# Reading an antibody interface on glutaredoxin

An arginine projects from a helix of the target, a bacterial glutaredoxin, where the heavy chain (HC) and light chain (LC) of an antibody Fv both meet it. All structures and binding outcomes here are computed predictions, and none comes from an assay.

Target sequence: MDNKATKPIHVYTTTYCPYCVSAKKLLESLGLTYAETNLDNDPELRARLSRENNGWRTVPMIFIGDHFVGGFTDLKSLHDAGKLNELL

Starting design: VH: QVQLVQSGAEVKKPGSSVKVSCKASGYTKDYPKASWVRQAPGQGLEYLGIINLLVGRTNYNEKFKGRVTITADKSTSTAYMELSSLRSEDTAVYYCARGGSPTFRSPKKPEVWGQGTMVTVSS VL: DVVMTQSPLSLPVTLGQPASISCRSSQSLLDISGDNTFYWFQQRPGQSPRRLIYKASNLDSGVPDRFSGSGSGTDFTLKISRVEAEDVGVYYCMQSWEQPKTFGQGTKLEIK

Modelled complex:
Amino acid sequence: MDNKATKPIHVYTTTYCPYCVSAKKLLESLGLTYAETNLDNDPELRARLSRENNGWRTVPMIFIGDHFVGGFTDLKSLHDAGKLNELL
Amino acid sequence: QVQLVQSGAEVKKPGSSVKVSCKASGYTKDYPKASWVRQAPGQGLEYLGIINLLVGRTNYNEKFKGRVTITADKSTSTAYMELSSLRSEDTAVYYCARGGSPTFRSPKKPEVWGQGTMVTVSS
Amino acid sequence: DVVMTQSPLSLPVTLGQPASISCRSSQSLLDISGDNTFYWFQQRPGQSPRRLIYKASNLDSGVPDRFSGSGSGTDFTLKISRVEAEDVGVYYCMQSWEQPKTFGQGTKLEIK
């Protein structure tokens, strides 16, 4: 029985967000599970996430464990550099 | 424990630039952000900006937009702050800090400060 | 920018007596989750700043329990129940409700 734990991945999204779709597809292509929170009806959570991450305003907002990774382009850059597994 | 060591004091002429370094030693994975704060002699604290070292993204105080640049070298665990077009009112001690405030995502968030770097701008 | 206003700016205190420092923000720092994005820092003479209190009322690690923070929204208070010689320094409030982060002017605590 494989009991390897990885850090949880959380993606904050909105509806009609192409980079959110791209981020989810990248994670799925790597066989990674993630939790998703849609922010369409939670503007105060979105504002709190922005404040806590130095004014970051765009979606997706991607977390690995308690580390804020950024958006899709940041996730892709970590993956392309072979550094994504270091966060897991 | 993580320790932050900043580069030494500098004396600069008006119109020039200064680049201050802030090197972290020890385990830095819990300290992904580096921020810069300055303090003019006898004055209070003033926030300059922050970098997320994991992704290289920055956020600057708009008061300094166009004059401040914050960078990092992940291989040496060193953050840098460069301030250009120096004026006499930029004379201050410049501090770096790593970590940050606790958040609902990351309730346990250590904070460590460098020793400060005196930058003197004079004719 | 959010303006942080401290009072008093100078606070002479007799050893062993209480001290109280107020900070008012130009807008509410209370989010819907009940957290205040408000902090207290201490700067001893010749030293770097040190965070004392986060989210208005939570003591940071290693901070003596004679320090306490209270308040919510726009009005915040730092209290020292019995001032000791090592408490000499300048105390700053700070908000991170919106960018840029801003500090109060500082309160210089000194022993009279």
């Amino acid at each position: 029985m494989d009991n390897k734990a990885t850090k949880p991945i959380h993606v904050y999204t909105t509806t009609y967000c192409p980079y959110c779709v791209s981020a989810k597809k990248l994670l799925e292509s790597l066989g990674l599970t993630y939790a998703e929170t849609n922010l369409d009806n939670d503007p105060e959570l979105r504002a709190r996430l922005s404040r806590e991450n130095n004014g970051w305003r765009t979606v997706p907002m991607i977390f690995i464990g308690d580390h804020f990774v950024g958006g899709f382009t940041d996730l892709k850059s970590l993956h392309d550099a072979g550094k994504l597994n270091e966060l897991l | 424990q993580v320790q932050l060591v900043q580069s030494g004091a500098e004396v600069k002429k008006p119109g020039s630039s200064v680049k201050v370094s802030c090197k972290a030693s020890g385990y830095t994975k819990d300290y992904p952000k580096a921020s810069w704060v300055r303090q003019a002699p006898g004055q209070g604290l003033e926030y300059l900006g922050i970098i997320n070292l994991l992704v290289g993204r920055t956020n600057y105080n708009e008061k300094f937009k166009g004059r401040v640049t914050i960078t990092a070298d992940k291989s040496t665990s060193t953050a840098y702050m460069e301030l250009s077009s120096l004026r006499s009112e930029d004379t201050a001690v410049y501090y770096c800090a790593r970590g940050g405030s606790p958040t609902f995502r990351s309730p346990k968030k250590p904070e460590v400060w460098g020793q400060g770097t005196m930058v003197t701008v004079s004719s | 920018d959010v303006v942080m206003t401290q009072s008093p700016l100078s606070l002479p205190v007799t050893l062993g007596q209480p001290a109280s420092i107020s900070c008012r923000s130009s807008q509410s720092l209370l989010d819907i989750s009940g957290d205040n994005t408000f902090y207290w820092f201490q700067q001893r003479p010749g030293q770097s700043p040190r965070r004392l209190i986060y989210k208005a009322s939570n003591l940071d690690s290693g901070v003596p329990d004679r320090f306490s923070g209270s308040g919510s929204g726009t009005d915040f208070t730092l209290k020292i129940s019995r001032v000791e010689a090592e408490d000499v320094g300048v105390y700053y409030c700070m908000q991170s409700w919106e960018q840029p982060k801003t500090f109060g002017q500082g309160t210089k605590l000194e022993i009279k």

Numbering is sequential along each chain. Binder residues carry HC or LC, and the rest belong to the target. The parent is the best design so far.

## The helix and its neighboring loop and sheet

HC Lys33 hydrogen-bonds to Asn54 and the Glu52 backbone, while LC Thr37 has no steady contact. Where does HC K33E + LC T37Y land relative to the parent? Above it in predicted binding, so both replacements stay.

HC Glu33 keeps a bond to Asn54. LC Tyr37 rests against Arg51 and hydrogen-bonds to Glu52, which gains a salt bridge with LC Lys55. The longer tyrosine plausibly fills a gap, though neither replacement is tested alone.

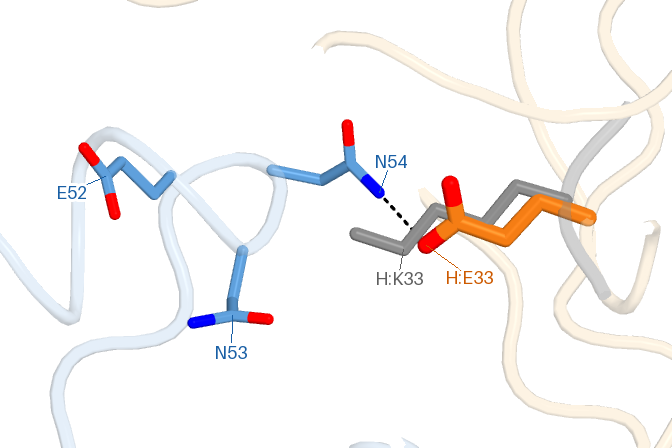
HC K33E beside Glu52 and Asn54, with the old side chain gray, the new one orange and target residues blue. These views use one predicted model apiece and draw its polar contacts as dashes; only those that persist from model to model count as bonds in the text.

HC Asn59 bonds to the Asn54 backbone, and HC Arg105 touches Phe63 while bonding to Tyr12 and the Gly65 backbone. HC N59R + HC R105S: keep or toss? Toss; predicted binding worsens. No reliable pose emerges, but serine is probably too short to make the arginine's contacts.

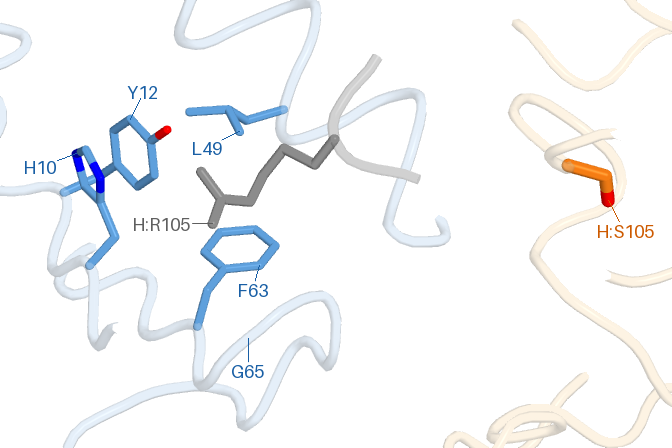
HC R105S, laid onto the parent's pose, near His10, Tyr12, Phe63 and Gly65.

LC Asp31 forms a salt bridge with Arg48. How does LC D31F bind compared with the parent? It is predicted to bind more tightly, and becomes the parent. The ring lies against Glu44, Ala47 and Arg48, suggesting that covering this helix face can outweigh a salt bridge.

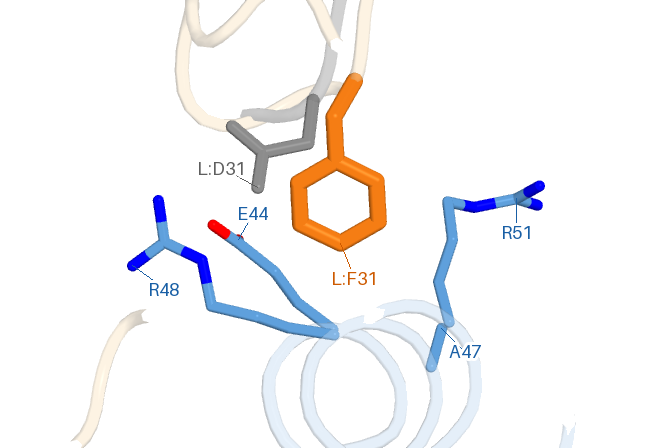
LC D31F beside Glu44, Ala47 and Arg48.

HC Asp30 grazes His67, HC Thr103 touches Glu52, HC Ser106 touches Asp66, and LC Ser33 bonds to Arg48. Is binding better after HC D30E + HC T103A + HC S106T + LC S33G? No, it is predicted to be far worse. Without a dependable pose the cause is unclear, though alanine and glycine both remove side-chain atoms next to the helix.

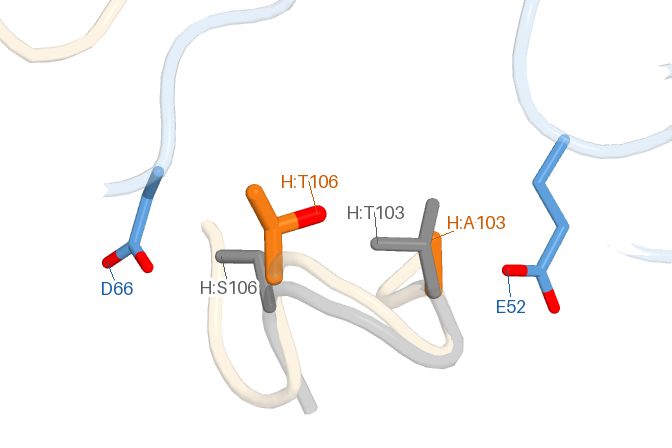
HC T103A + HC S106T beside Glu52 and Asp66.

LC S33F alone replaces that serine and its hydrogen bond to Arg48. Is binding tighter, looser or the same? Looser, by prediction. The ring touches only Arg48, and LC Gln99 loses a bond to Asn54. In this parent, the packing apparently fails to repay the lost bonds.

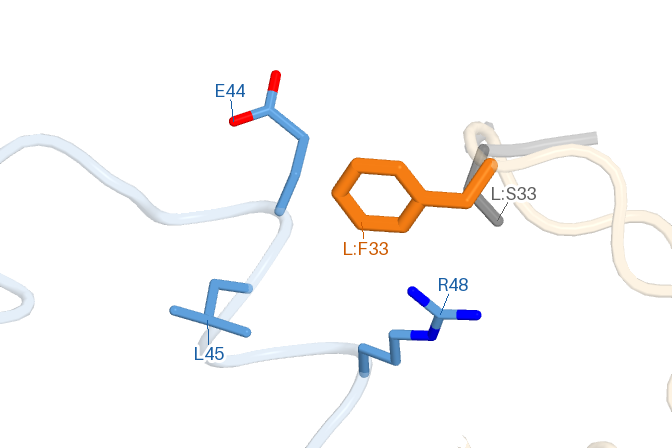
LC S33F near Glu44, Leu45 and Arg48.

## The strand edge and the helix face

HC Lys29 bonds through its backbone to His67, HC Leu54 touches His67 and Leu87, and LC Ser96 grazes Arg51. HC Arg105 lies across His10, Tyr12 and Phe63, bonding to Tyr12 and Gly65. Is binding preserved in HC K29Q + HC L54I + HC R105L + LC S96Y? No, predicted binding falls sharply. The pose is uncertain, but leucine cannot supply the arginine's side-chain hydrogen bonds, which may contribute.

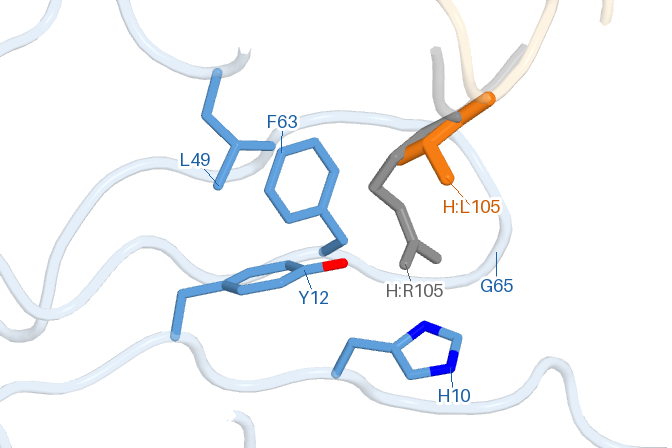
HC R105L near His10, Tyr12, Phe63 and Gly65.

HC Asn52 bonds to the Phe68 backbone, LC Phe31 covers the helix, LC Asp35 pairs with Arg48, and LC Ser96 grazes Arg51. Where does HC N52G + LC F31Y + LC D35S + LC S96N land? Far below the parent in predicted binding. Losing the hydrogen bond and salt bridge could matter, but there is no trustworthy structure to confirm it.

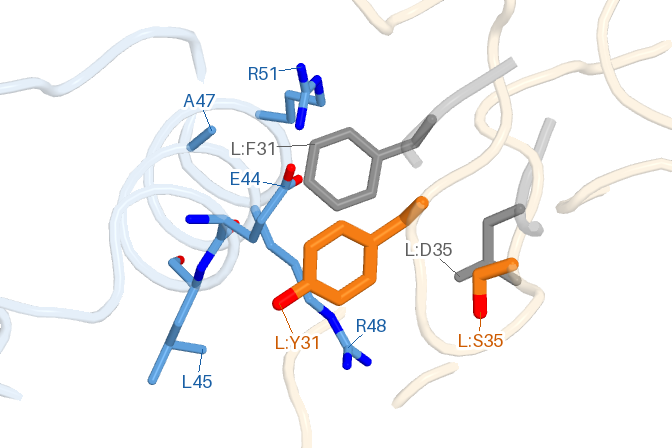
LC F31Y + LC D35S near Glu44, Arg48 and Arg51.

HC Lys29 and HC Asn52 bond to the strand at His67 and Phe68, HC Glu33 brushes Asn54, and HC Ser106 touches Asp66. HC K29S + HC E33Y + HC N52I + HC S106Y: keep or toss? Toss; computed binding is much worse. The complex cannot be placed reliably, so crowding by the tyrosines is only a guess.

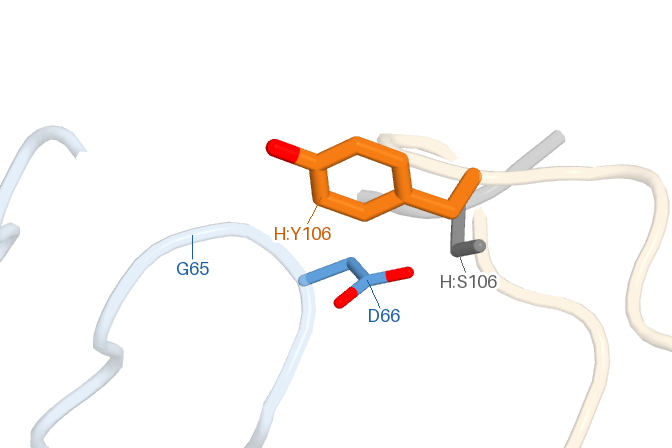
HC S106Y beside Gly65 and Asp66.

LC Phe31 covers Glu44, Ala47 and Arg48, and LC Ile32 touches Glu44. LC Ser33 bonds to Arg48, while LC Trp97 meets Arg51 with packing and a backbone bond. How does LC F31D + LC I32S + LC S33F + LC W97Y bind compared with the parent? More tightly, by prediction, and all four replacements carry forward.

LC Asp31 only skims the helix, but LC Ser32 hydrogen-bonds to Glu44 and LC Phe33 spreads over Glu44, Leu45 and Arg48. LC Tyr97 adds a side-chain bond to Arg51. Earlier, LC S33F alone hurt and phenylalanine beat aspartate at LC position 31, so context appears to matter. Smaller neighbors may let the new ring settle, or the added bonds may supply the gain.

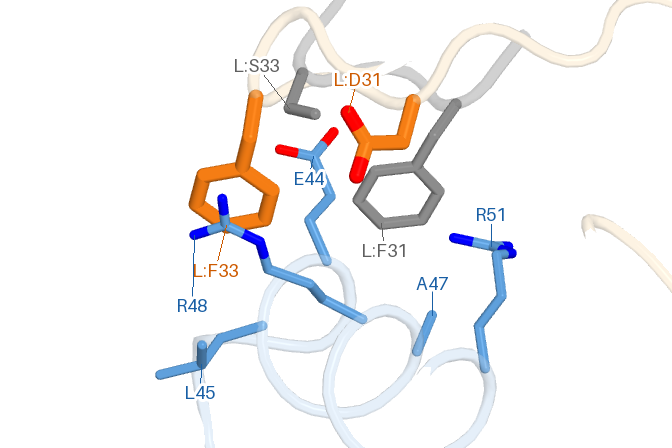
LC F31D + LC S33F beside Glu44, Leu45, Ala47 and Arg48.

## The sheet's aromatic patch and its surroundings

HC Leu54 touches Val69 and Leu87, HC Arg105 spans the patch around Tyr12, LC Phe33 covers the helix, and LC Tyr97 bonds to Arg51. Is binding better after HC L54I + HC R105Y + LC F33D + LC Y97F? No, it is modelled as far worse.

HC Ile54 meets His67, Leu78 and Leu87, while HC Tyr105 retains only Tyr12. LC Asp33 gains a salt bridge to Arg48 but leaves Glu44 and Leu45, and LC Phe97 lacks the hydroxyl that bonded to Arg51. These losses together probably outweigh the new charge pair.

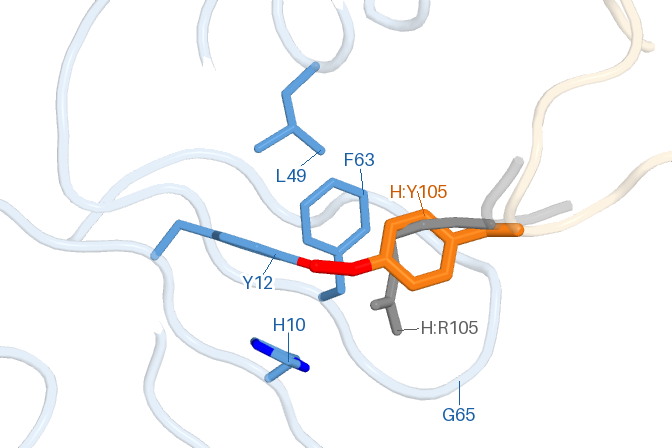
HC R105Y near His10, Tyr12, Phe63 and Gly65.

HC Ala34 and HC Pro102 have no stable contacts, HC Thr103 touches Glu52, and HC Arg105 holds the aromatic patch and Gly65. Is HC A34S + HC P102F + HC T103S + HC R105F tighter, looser or the same? Looser, as computed. HC Phe102 and HC Ser103 only brush the target, and HC Ser34 and HC Phe105 make no lasting contact. Vacating the patch is a likely contributor.

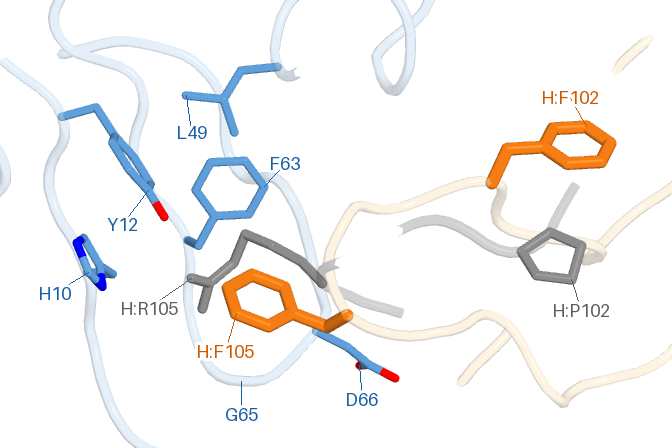
HC R105F + HC P102F near Tyr12, Phe63 and Asp66.

## The hydrophobic patch and adjoining strands

HC Leu54 rests on Val69 and Leu87, and LC Asp31 skims Arg48 and Arg51. Is binding preserved in HC L54Y + LC D31E? Yes, predicted binding is essentially preserved, and the parent stays. HC Tyr54 touches His67 and Leu87, and LC Glu31 reaches Arg48 for a salt bridge. That pairing may be worth little, or be offset elsewhere.

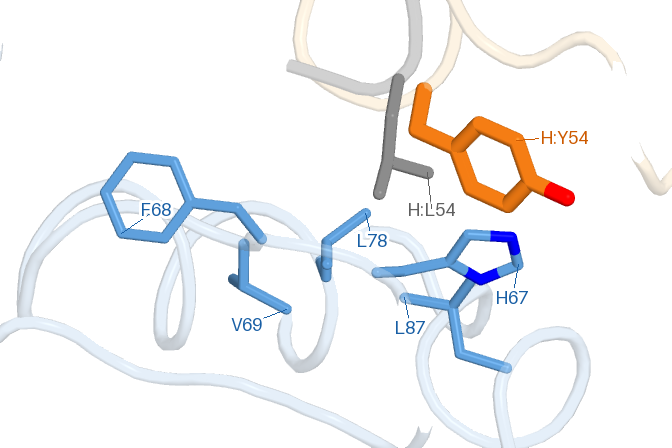
HC L54Y near His67, Val69 and Leu87.

HC L54K alone replaces the leucine resting on Val69 and Leu87. Where does it land? On par in predicted binding, so it is not adopted. Lysine also touches His67 and Leu87, suggesting that its hydrocarbon stem can stand in for leucine.

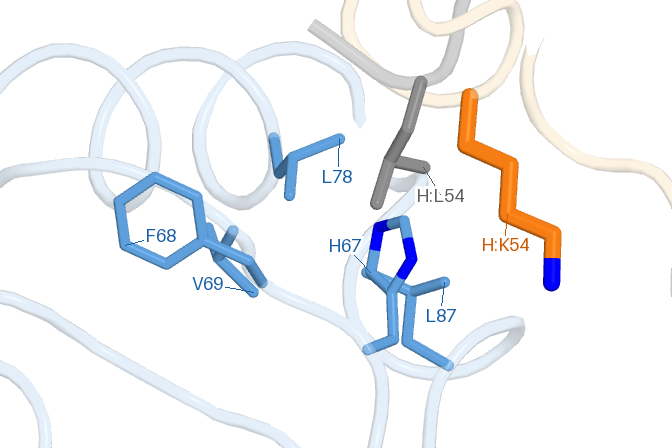
HC L54K near His67, Val69 and Leu87.

HC Val55 sits against Val69, Asp74 and Leu78. HC V55L: keep or toss? Either; predicted binding is about the same, and valine stays. Leucine keeps Val69 and Leu78, so either side chain seems to cover this nonpolar spot adequately.

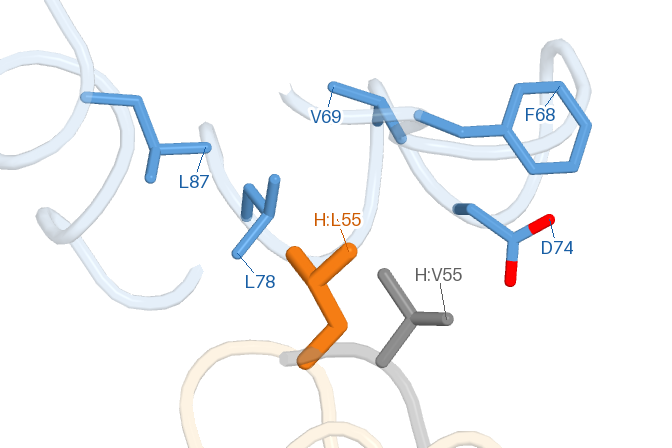
HC V55L near Val69, Asp74 and Leu78.

In this parent, HC Asn52 only grazes Phe68. How does HC N52T compare? It is expected to bind much as the parent does, and is not carried forward. Threonine grazes Asn54 instead, apparently trading one marginal contact for another.

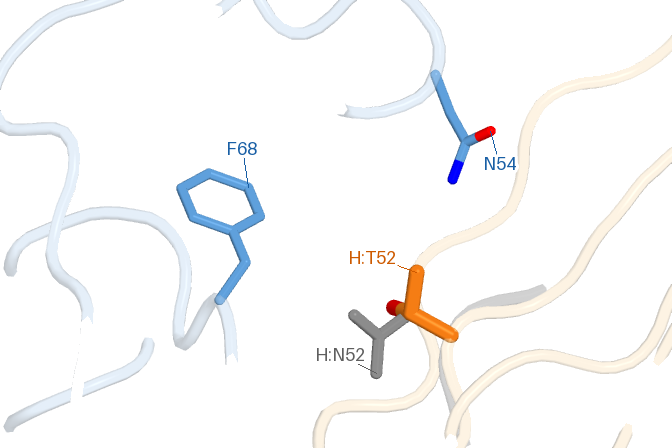
HC N52T near Asn54 and Phe68.

HC Arg105 lies on His10, Tyr12 and Phe63 and bonds to Tyr12 and the Gly65 backbone. Is binding better after HC R105F alone? No, it is predicted to be worse, and arginine stays. Phenylalanine merely brushes Tyr12 and Asp66. The patch seems to need arginine's reach and hydrogen-bond donors more than another ring.

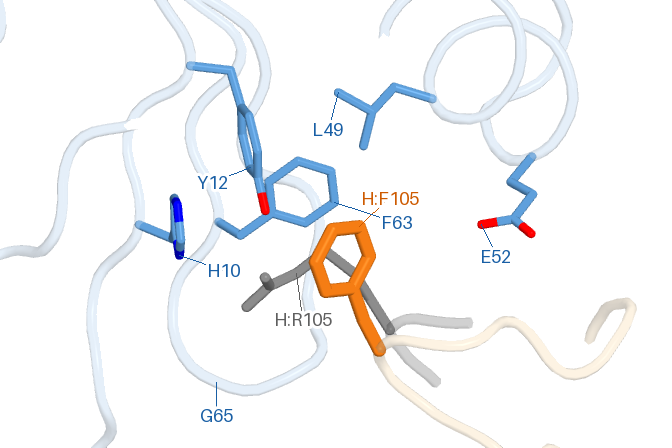
HC R105F near His10, Tyr12, Phe63 and Gly65.

## The whole interface

The best design is the start plus HC K33E + LC I32S + LC S33F + LC T37Y + LC W97Y. Its predicted binding is far better than the start's, and its interface is modelled with confidence.

Final design: VH: QVQLVQSGAEVKKPGSSVKVSCKASGYTKDYPEASWVRQAPGQGLEYLGIINLLVGRTNYNEKFKGRVTITADKSTSTAYMELSSLRSEDTAVYYCARGGSPTFRSPKKPEVWGQGTMVTVSS VL: DVVMTQSPLSLPVTLGQPASISCRSSQSLLDSFGDNYFYWFQQRPGQSPRRLIYKASNLDSGVPDRFSGSGSGTDFTLKISRVEAEDVGVYYCMQSYEQPKTFGQGTKLEIK

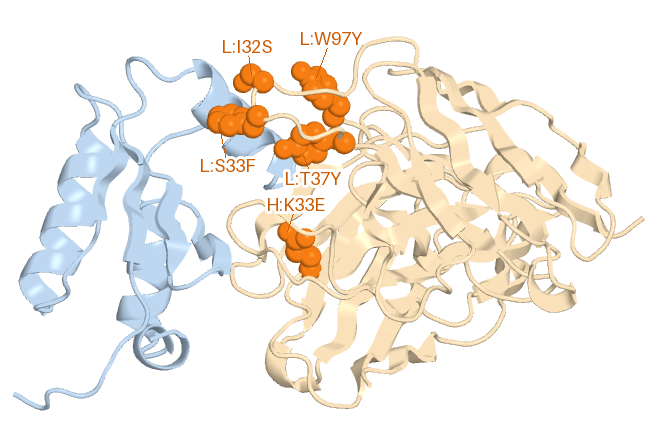
The final complex, with the target pale blue, the binder pale orange and side chains that differ from the start as orange spheres.

Along the helix from Glu44 to Glu52, the predictions favor aromatic packing combined with polar bonds. LC Phe33 covers the surface beside the small LC Ser32, LC Tyr37 and LC Tyr97 bond to Glu52 and Arg51, and LC Asp35 and LC Lys55 pair with Arg48 and Glu52. HC Phe104 covers Leu45, Arg48 and Leu49, and farther along HC Arg57 pairs with Asp74, though neither is varied.

On the sheet, the predictions favor arginine at HC position 105, since every variant replacing it fares worse. HC position 54 accepts leucine, lysine or apparently tyrosine, HC position 55 accepts valine or leucine, and HC position 52 accepts asparagine or threonine. The predictions argue against phenylalanines at both LC positions 31 and 33, at least with LC Ile32 between them, and against removing several established polar contacts without supplying new ones.